# Antibody Fv mutations against a Salmoninae CARD domain-containing protein

Target, a CARD domain-containing protein from Salmoninae: MAAEGLNKERVNMVKRLTEANIKCLVDILFSKNVINQFEKEAIMEAHGRADKARFLVDITYAKGERASELMITLLKEVDPTLYNDIFLRTDSMDCMDGSTVFNMR

Starting Fv, numbered sequentially along each chain: VH: QVQLVQSGAEVKKPGASVKVSCKAFGYTFTESGIHWVRQAPGQGLEWVGWILPHSGKTNYAQKFQGRVTMTRDTSISTAYMELSRLRSDDTAVYYCARFPPTPSYTDIWGQGTMVTVSS VL: DIQMTQSPSSVSASVGDRVTIACRASESNEFNLNWYQQRPGKAPQLLIYAASNLQSGVPSRFSGSGSGTDFTLTINSLQPEDFATYYCQQSYGNQWTFGGGTKLEIK

Structure prediction before any mutation:
Amino acid sequence: MAAEGLNKERVNMVKRLTEANIKCLVDILFSKNVINQFEKEAIMEAHGRADKARFLVDITYAKGERASELMITLLKEVDPTLYNDIFLRTDSMDCMDGSTVFNMR
Amino acid sequence: QVQLVQSGAEVKKPGASVKVSCKAFGYTFTESGIHWVRQAPGQGLEWVGWILPHSGKTNYAQKFQGRVTMTRDTSISTAYMELSRLRSDDTAVYYCARFPPTPSYTDIWGQGTMVTVSS
Amino acid sequence: DIQMTQSPSSVSASVGDRVTIACRASESNEFNLNWYQQRPGKAPQLLIYAASNLQSGVPSRFSGSGSGTDFTLTINSLQPEDFATYYCQQSYGNQWTFGGGTKLEIK
């Protein structure tokens, strides 16, 4: 599910992730052992923001469901606007309790 | 066809150095990392290090720190591994291997270079 | 460095058998674990990456599982071309290590 969701939104992620977002996500994913040093350095060497974003998304997707789930969770912290637009864009009118909190904000 | 072609076998004395080359064909050399892995006769695999050909950035196995240097020449799509102060237990087949950034893509290995260290 | 222990060191099996090879890490590497096949006289070849993902072109009779410190390679319905040596390899951080290998032989 998370991997499919990440792959479905690949184009939007590549278009909209900023250089700063990519650097932050890469640092966190590396610190949490989702990506290794070789992968981190390969992403950061890519020419231009879009290629960095492509490598970041494609490497994370290739690592499977748990890696993809973590990246989506981290996106919420790193770029809440992008997270909301991509993964929550149909939920802005939901009735609320504490467990479905994102649309209240 | 995509391939990595390594230099020929070498015989060295203890204390010498060896430089093994790994030439890439059929793909853009700077887009994938090169790993070096060795295998002593009848033994298992041992990682030596990697180089990213675009920047020249390297990372070495701690066992080889201070004795190994990995370089490349992007104008001829060739990676190099130099190992100094050779000992008899450095006798091994040395492989180079291309690993793309995305791990799902196919790894490509060179044919291996036998390095024999004997007095 | 994370040490990798493979077991068994060798196994004899027949065509059609199911074989399980274990790999244990001295510290958690999450799912940063690869499996390689090496046929005699040949270079190694990646089979499985990130613990459970089959490399392109690898037959579905191969599977990997595990996370943290305990990992397993399973080969269902062995074929003649599967008799080879198998290595696990942790790719966590900046120091990569191979297991000692498991030689799979014809019974």

All structures and outcomes reported here were predicted computationally, and none was measured experimentally.

## Candidate 1

Mutating S to N at heavy-chain position 55 and F to E at light-chain position 31 made predicted affinity fall sharply from the starting design, the first reference. Heavy-chain S55 had hydrogen-bonded to target E45, and light-chain F31 had rested against target V34, K63 and A67. The candidate could not be placed reliably, so a penalty for burying glutamate there was only a possibility.

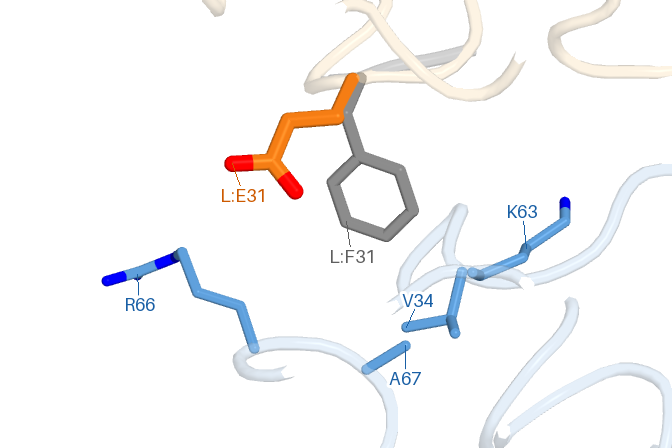
Light-chain F to E at position 31, overlaid on the reference pose near target V34, K63, R66 and A67, with the old side chain gray, the new orange and the target blue. In every panel, a dashed line is a polar contact in that particular model; the discussion ignores those that don't recur across predictions.

## Candidate 2

With H to F at heavy-chain position 35, K to E at heavy-chain position 57 and N to H at light-chain position 94, predicted affinity fell. Heavy-chain K57 had formed a salt bridge with target E41, whereas glutamate probably repelled target E41 and E45. Heavy-chain F35 also lost contact with target F38, and light-chain H94 lacked the former hydrogen bond to target Q37.

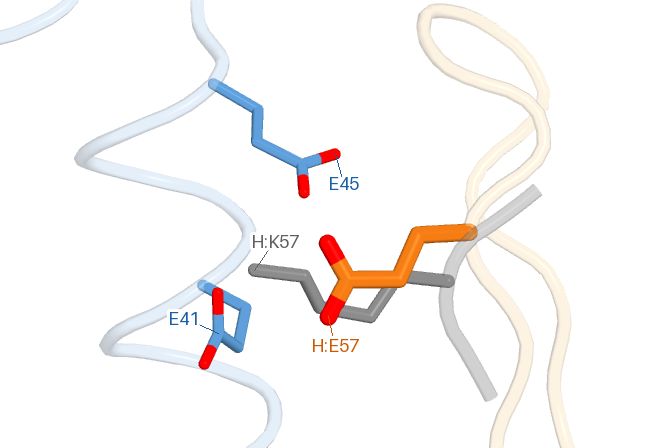
Heavy-chain K to E at position 57, with target E41 and E45.

## Candidate 3

Light-chain mutations F to E at position 31 and W to G at position 96 produced a steep fall in predicted affinity. Both removed aromatic rings, one from beside target V34 and the other from target F38. No dependable pose emerged, as in candidate 1, casting suspicion on the shared glutamate.

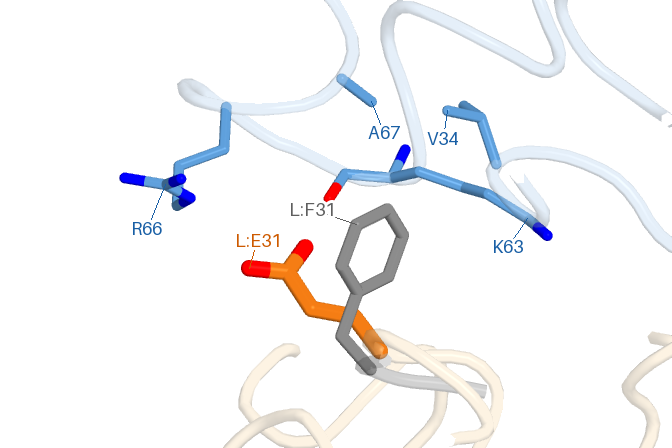
Light-chain F to E at position 31, overlaid on the reference pose near target V34, K63, R66 and A67.

## Candidate 4

H to Y at heavy-chain position 54 and N to S at light-chain position 32 left predicted affinity about level. The tyrosine lay against target E45 and H47, while the short serine lost asparagine's hydrogen bonds to target K63 and the N33 backbone. These effects may have cancelled.

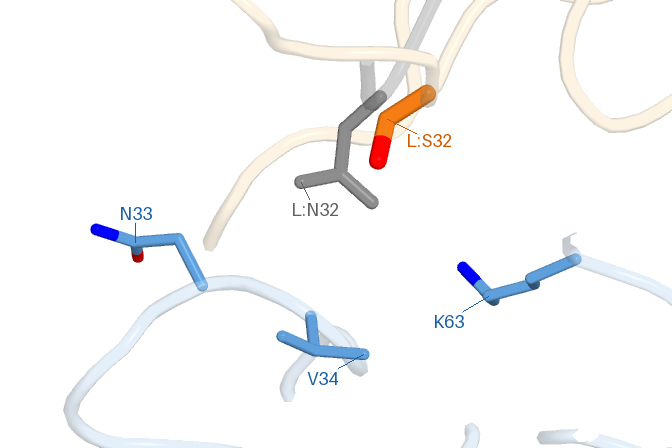
Light-chain N to S at position 32, with target N33, V34 and K63.

## Candidate 5

After P to I at heavy-chain position 101 and G to Y at light-chain position 93, predicted affinity rose sharply. Isoleucine kept proline's contacts with target A42 and F55 and reached I59, plausibly filling this nonpolar patch better. Tyrosine retained the backbone hydrogen bond with target Q37, covered F30, S31 and N33, and hydrogen-bonded to the latter two. Both mutations were carried into the new reference, their separate contributions unresolved.

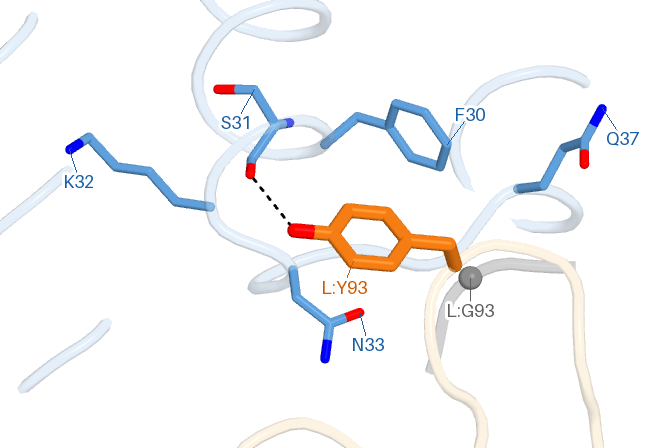
Light-chain G to Y at position 93, with target F30, S31, K32, N33 and Q37.

## Candidate 6

The heavy chain received E to R at position 31, H to R at position 54 and T to V at position 102, and predicted affinity rose. Heavy-chain R31 formed a salt bridge with target D51, where glutamate had made no stable contact. Heavy-chain R54 lay along target E45, previously only grazed, and hydrogen-bonded to target H47. Valine added target F55 to threonine's contact with target D58. Positive charge probably suited this acidic surface, and all three mutations entered the reference.

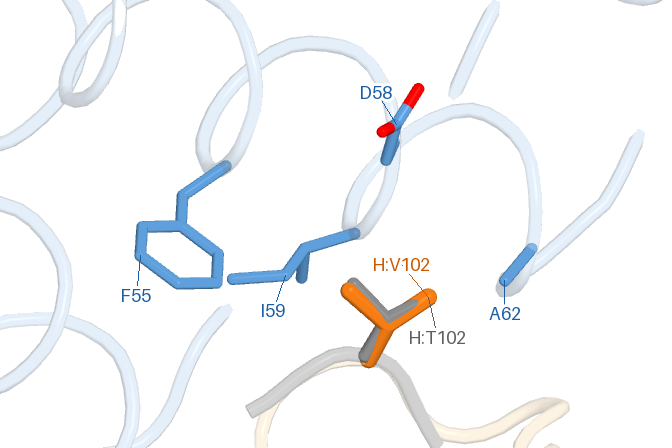
Heavy-chain T to V at position 102, with target F55, D58, I59 and A62.

## Candidate 7

F to H at heavy-chain position 99, with light-chain Y to G at position 93 and W to M at position 96, scarcely moved predicted affinity. Glycine kept only the backbone bond to target Q37, and methionine lost tryptophan's contact with target F38. Closer contact between the histidine and target F38, and a new hydrogen bond from heavy-chain S104 to target E39, may have compensated.

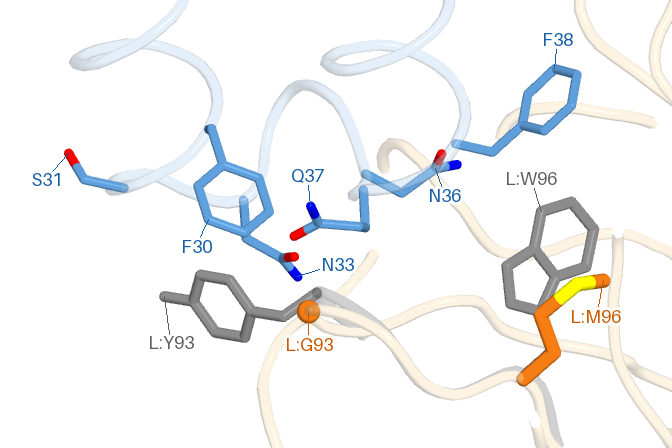
Light-chain Y to G at position 93 and W to M at position 96, near target F30, N33, Q37 and F38.

## Candidate 8

Heavy-chain S to A at position 104 and Y to R at position 105 joined light-chain N to R at position 53, and predicted affinity held steady. Neither heavy-chain site engaged the target much, before or after. Light-chain R53 gained a hydrogen bond to the target A62 backbone and contact with target G64, without evident benefit.

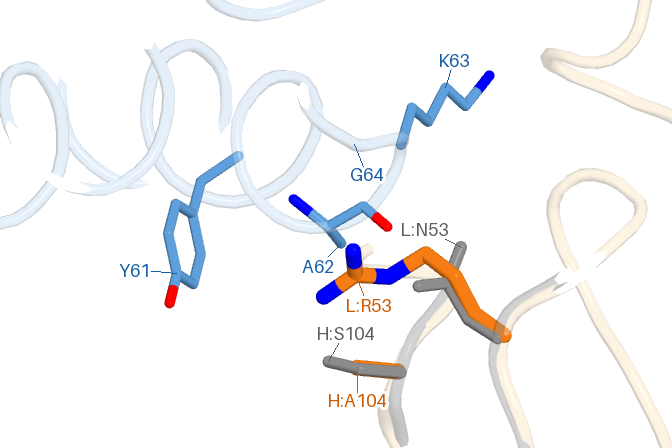
Light-chain N to R at position 53 and heavy-chain S to A at position 104, with target Y61 through G64.

## Candidate 9

Combining heavy-chain G to I at position 33 with light-chain Y to T at position 93 and W to Q at position 96 brought a large fall in predicted affinity. Isoleucine gained contact with target F38, but glutamine only brushed that ring and heavy-chain L52 lost it. Threonine gave up the tyrosine's interactions. Disturbed nonpolar packing around target F38 was a plausible cause.

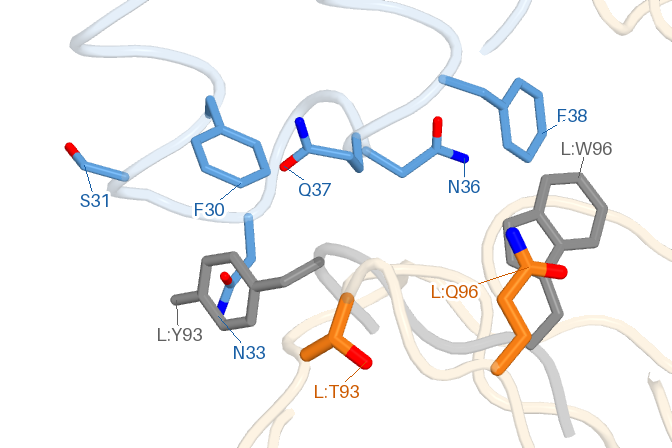
Light-chain Y to T at position 93 and W to Q at position 96, near target F30, N33, Q37 and F38.

## Candidate 10

With heavy-chain L to I at position 52 and V to S at position 102, plus light-chain Y to G at position 93, predicted affinity fell. Isoleucine lost leucine's contact with target A42, serine no longer reached target F55, and glycine made no lasting contact. Heavy-chain S55 also lost its hydrogen bond to target E45.

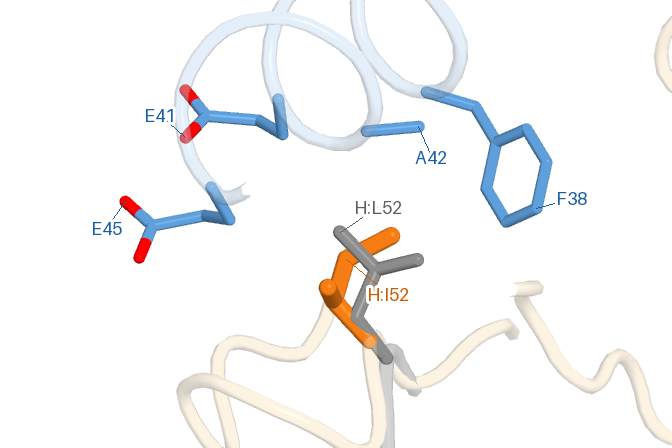
Heavy-chain L to I at position 52, with target F38, E41, A42 and E45.

## Candidate 11

Heavy-chain W to V at position 50 and S to R at position 55, alongside light-chain Y to S at position 93, sent predicted affinity far below the reference. Tryptophan had spanned target Q37, F38 and E41, whereas the smaller valine reached only F38. Arginine, despite its complementary charge, lost the hydrogen bond to target E45. Light-chain S93 disengaged, and the Fv shifted.

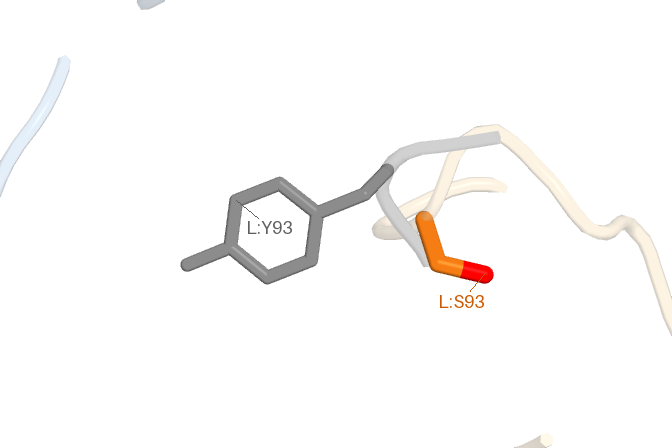
Light-chain Y to S at position 93, with the reference overlaid on the new pose and no target residue near enough to draw.

## Candidate 12

When heavy-chain L to I at position 52 and Y to R at position 105 accompanied light-chain Y to G at position 93, predicted affinity fell steeply. Isoleucine lost contact with target E41, arginine remained unengaged, and glycine kept only its backbone bond to target Q37. As in candidate 10, heavy-chain S55 lost its bond to target E45, suggesting that isoleucine's branching unsettled that loop.

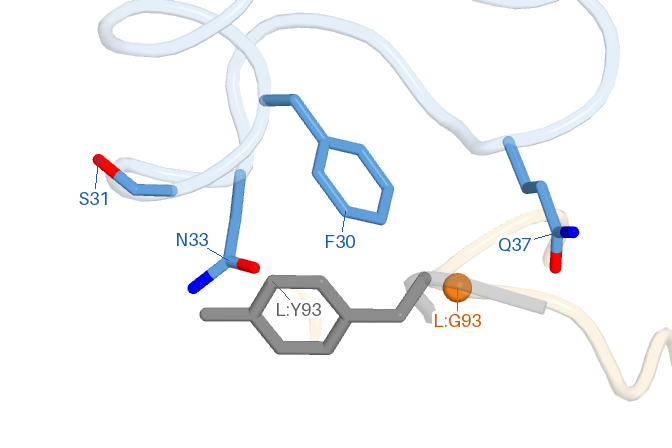
Light-chain Y to G at position 93, with target F30, S31, N33 and Q37.

## Candidate 13

Light-chain N to R at position 53 and Y to G at position 93 left predicted affinity essentially unchanged. Arginine again bonded to the target A62 backbone, while glycine gave up target F30, S31 and N33. Because this arginine had shown no benefit in candidate 8, the tyrosine appeared dispensable. That pointed indirectly to heavy-chain I101 for the rise in candidate 5.

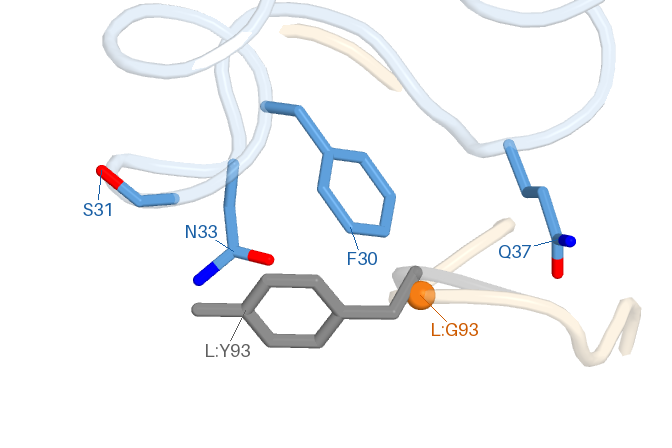
Light-chain Y to G at position 93, beside target F30, S31, N33 and Q37.

## Candidate 14

Heavy-chain H to L at position 35 and P to L at position 100, with light-chain Y to M at position 49, gave a large fall in predicted affinity. The histidine's contact with target F38 and the tyrosine's with target A62 disappeared, and the Fv moved. Heavy-chain position 100 only skimmed target F38 either way, but proline may have held its loop in shape.

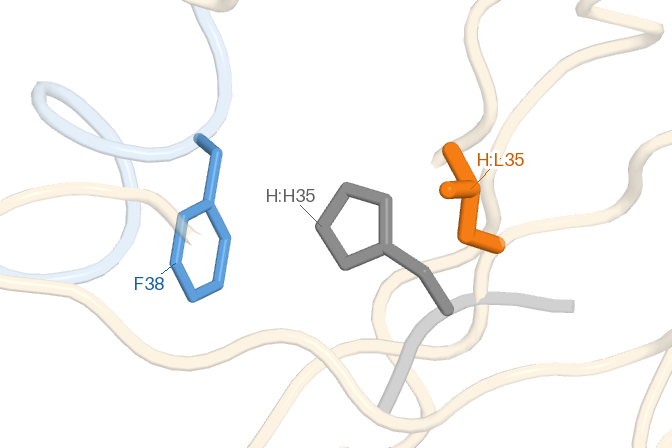
Heavy-chain H to L at position 35, with target F38.

## Candidate 15

Following heavy-chain R to N at position 54 and V to S at position 102, plus light-chain N to R at position 53, predicted affinity stayed similar. Asparagine lost target H47, serine lost target F55, and heavy-chain R31 lost its salt bridge. Light-chain R53 reached target A62 and G64, but the contacts did not clearly explain why the losses were tolerated.

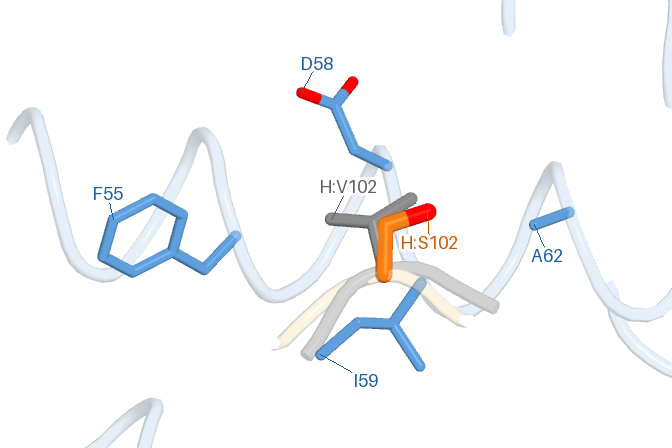
Heavy-chain V to S at position 102, with target F55, D58, I59 and A62.

## Final design and target preferences

Candidate 6 was best overall, with predicted affinity far above the start. It carried heavy-chain R31, R54, I101 and V102, and light-chain Y93.

Final Fv: VH: QVQLVQSGAEVKKPGASVKVSCKAFGYTFTRSGIHWVRQAPGQGLEWVGWILPRSGKTNYAQKFQGRVTMTRDTSISTAYMELSRLRSDDTAVYYCARFPIVPSYTDIWGQGTMVTVSS VL: DIQMTQSPSSVSASVGDRVTIACRASESNEFNLNWYQQRPGKAPQLLIYAASNLQSGVPSRFSGSGSGTDFTLTINSLQPEDFATYYCQQSYYNQWTFGGGTKLEIK

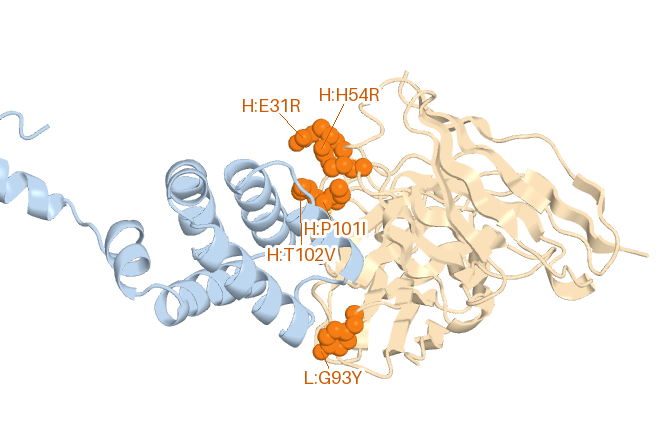
The final complex, with the target pale blue, the Fv pale orange and mutated side chains as orange spheres.

The predictions favored enclosing target F38 with ring-bearing and nonpolar side chains: heavy-chain H35, W50, L52 and I101, and light-chain W96, where methionine was tolerated in one combination. Nonpolar heavy-chain I101 and V102 suited the patch around target F55. Acidic target E41, E45 and D51 were matched by basic heavy-chain K57, R54 and R31 and the small hydrogen-bond donor heavy-chain S55. Aromatic light-chain F31 was favored beside target V34, whereas light-chain Y93 and heavy-chain R54 and V102 appeared replaceable.

Since mutations always came in groups, individual preferences remained inferences. The predictions argued against glutamate at light-chain position 31 or heavy-chain position 57, isoleucine at heavy-chain position 52, larger residues at heavy-chain position 55, and thinning the packing around target F38.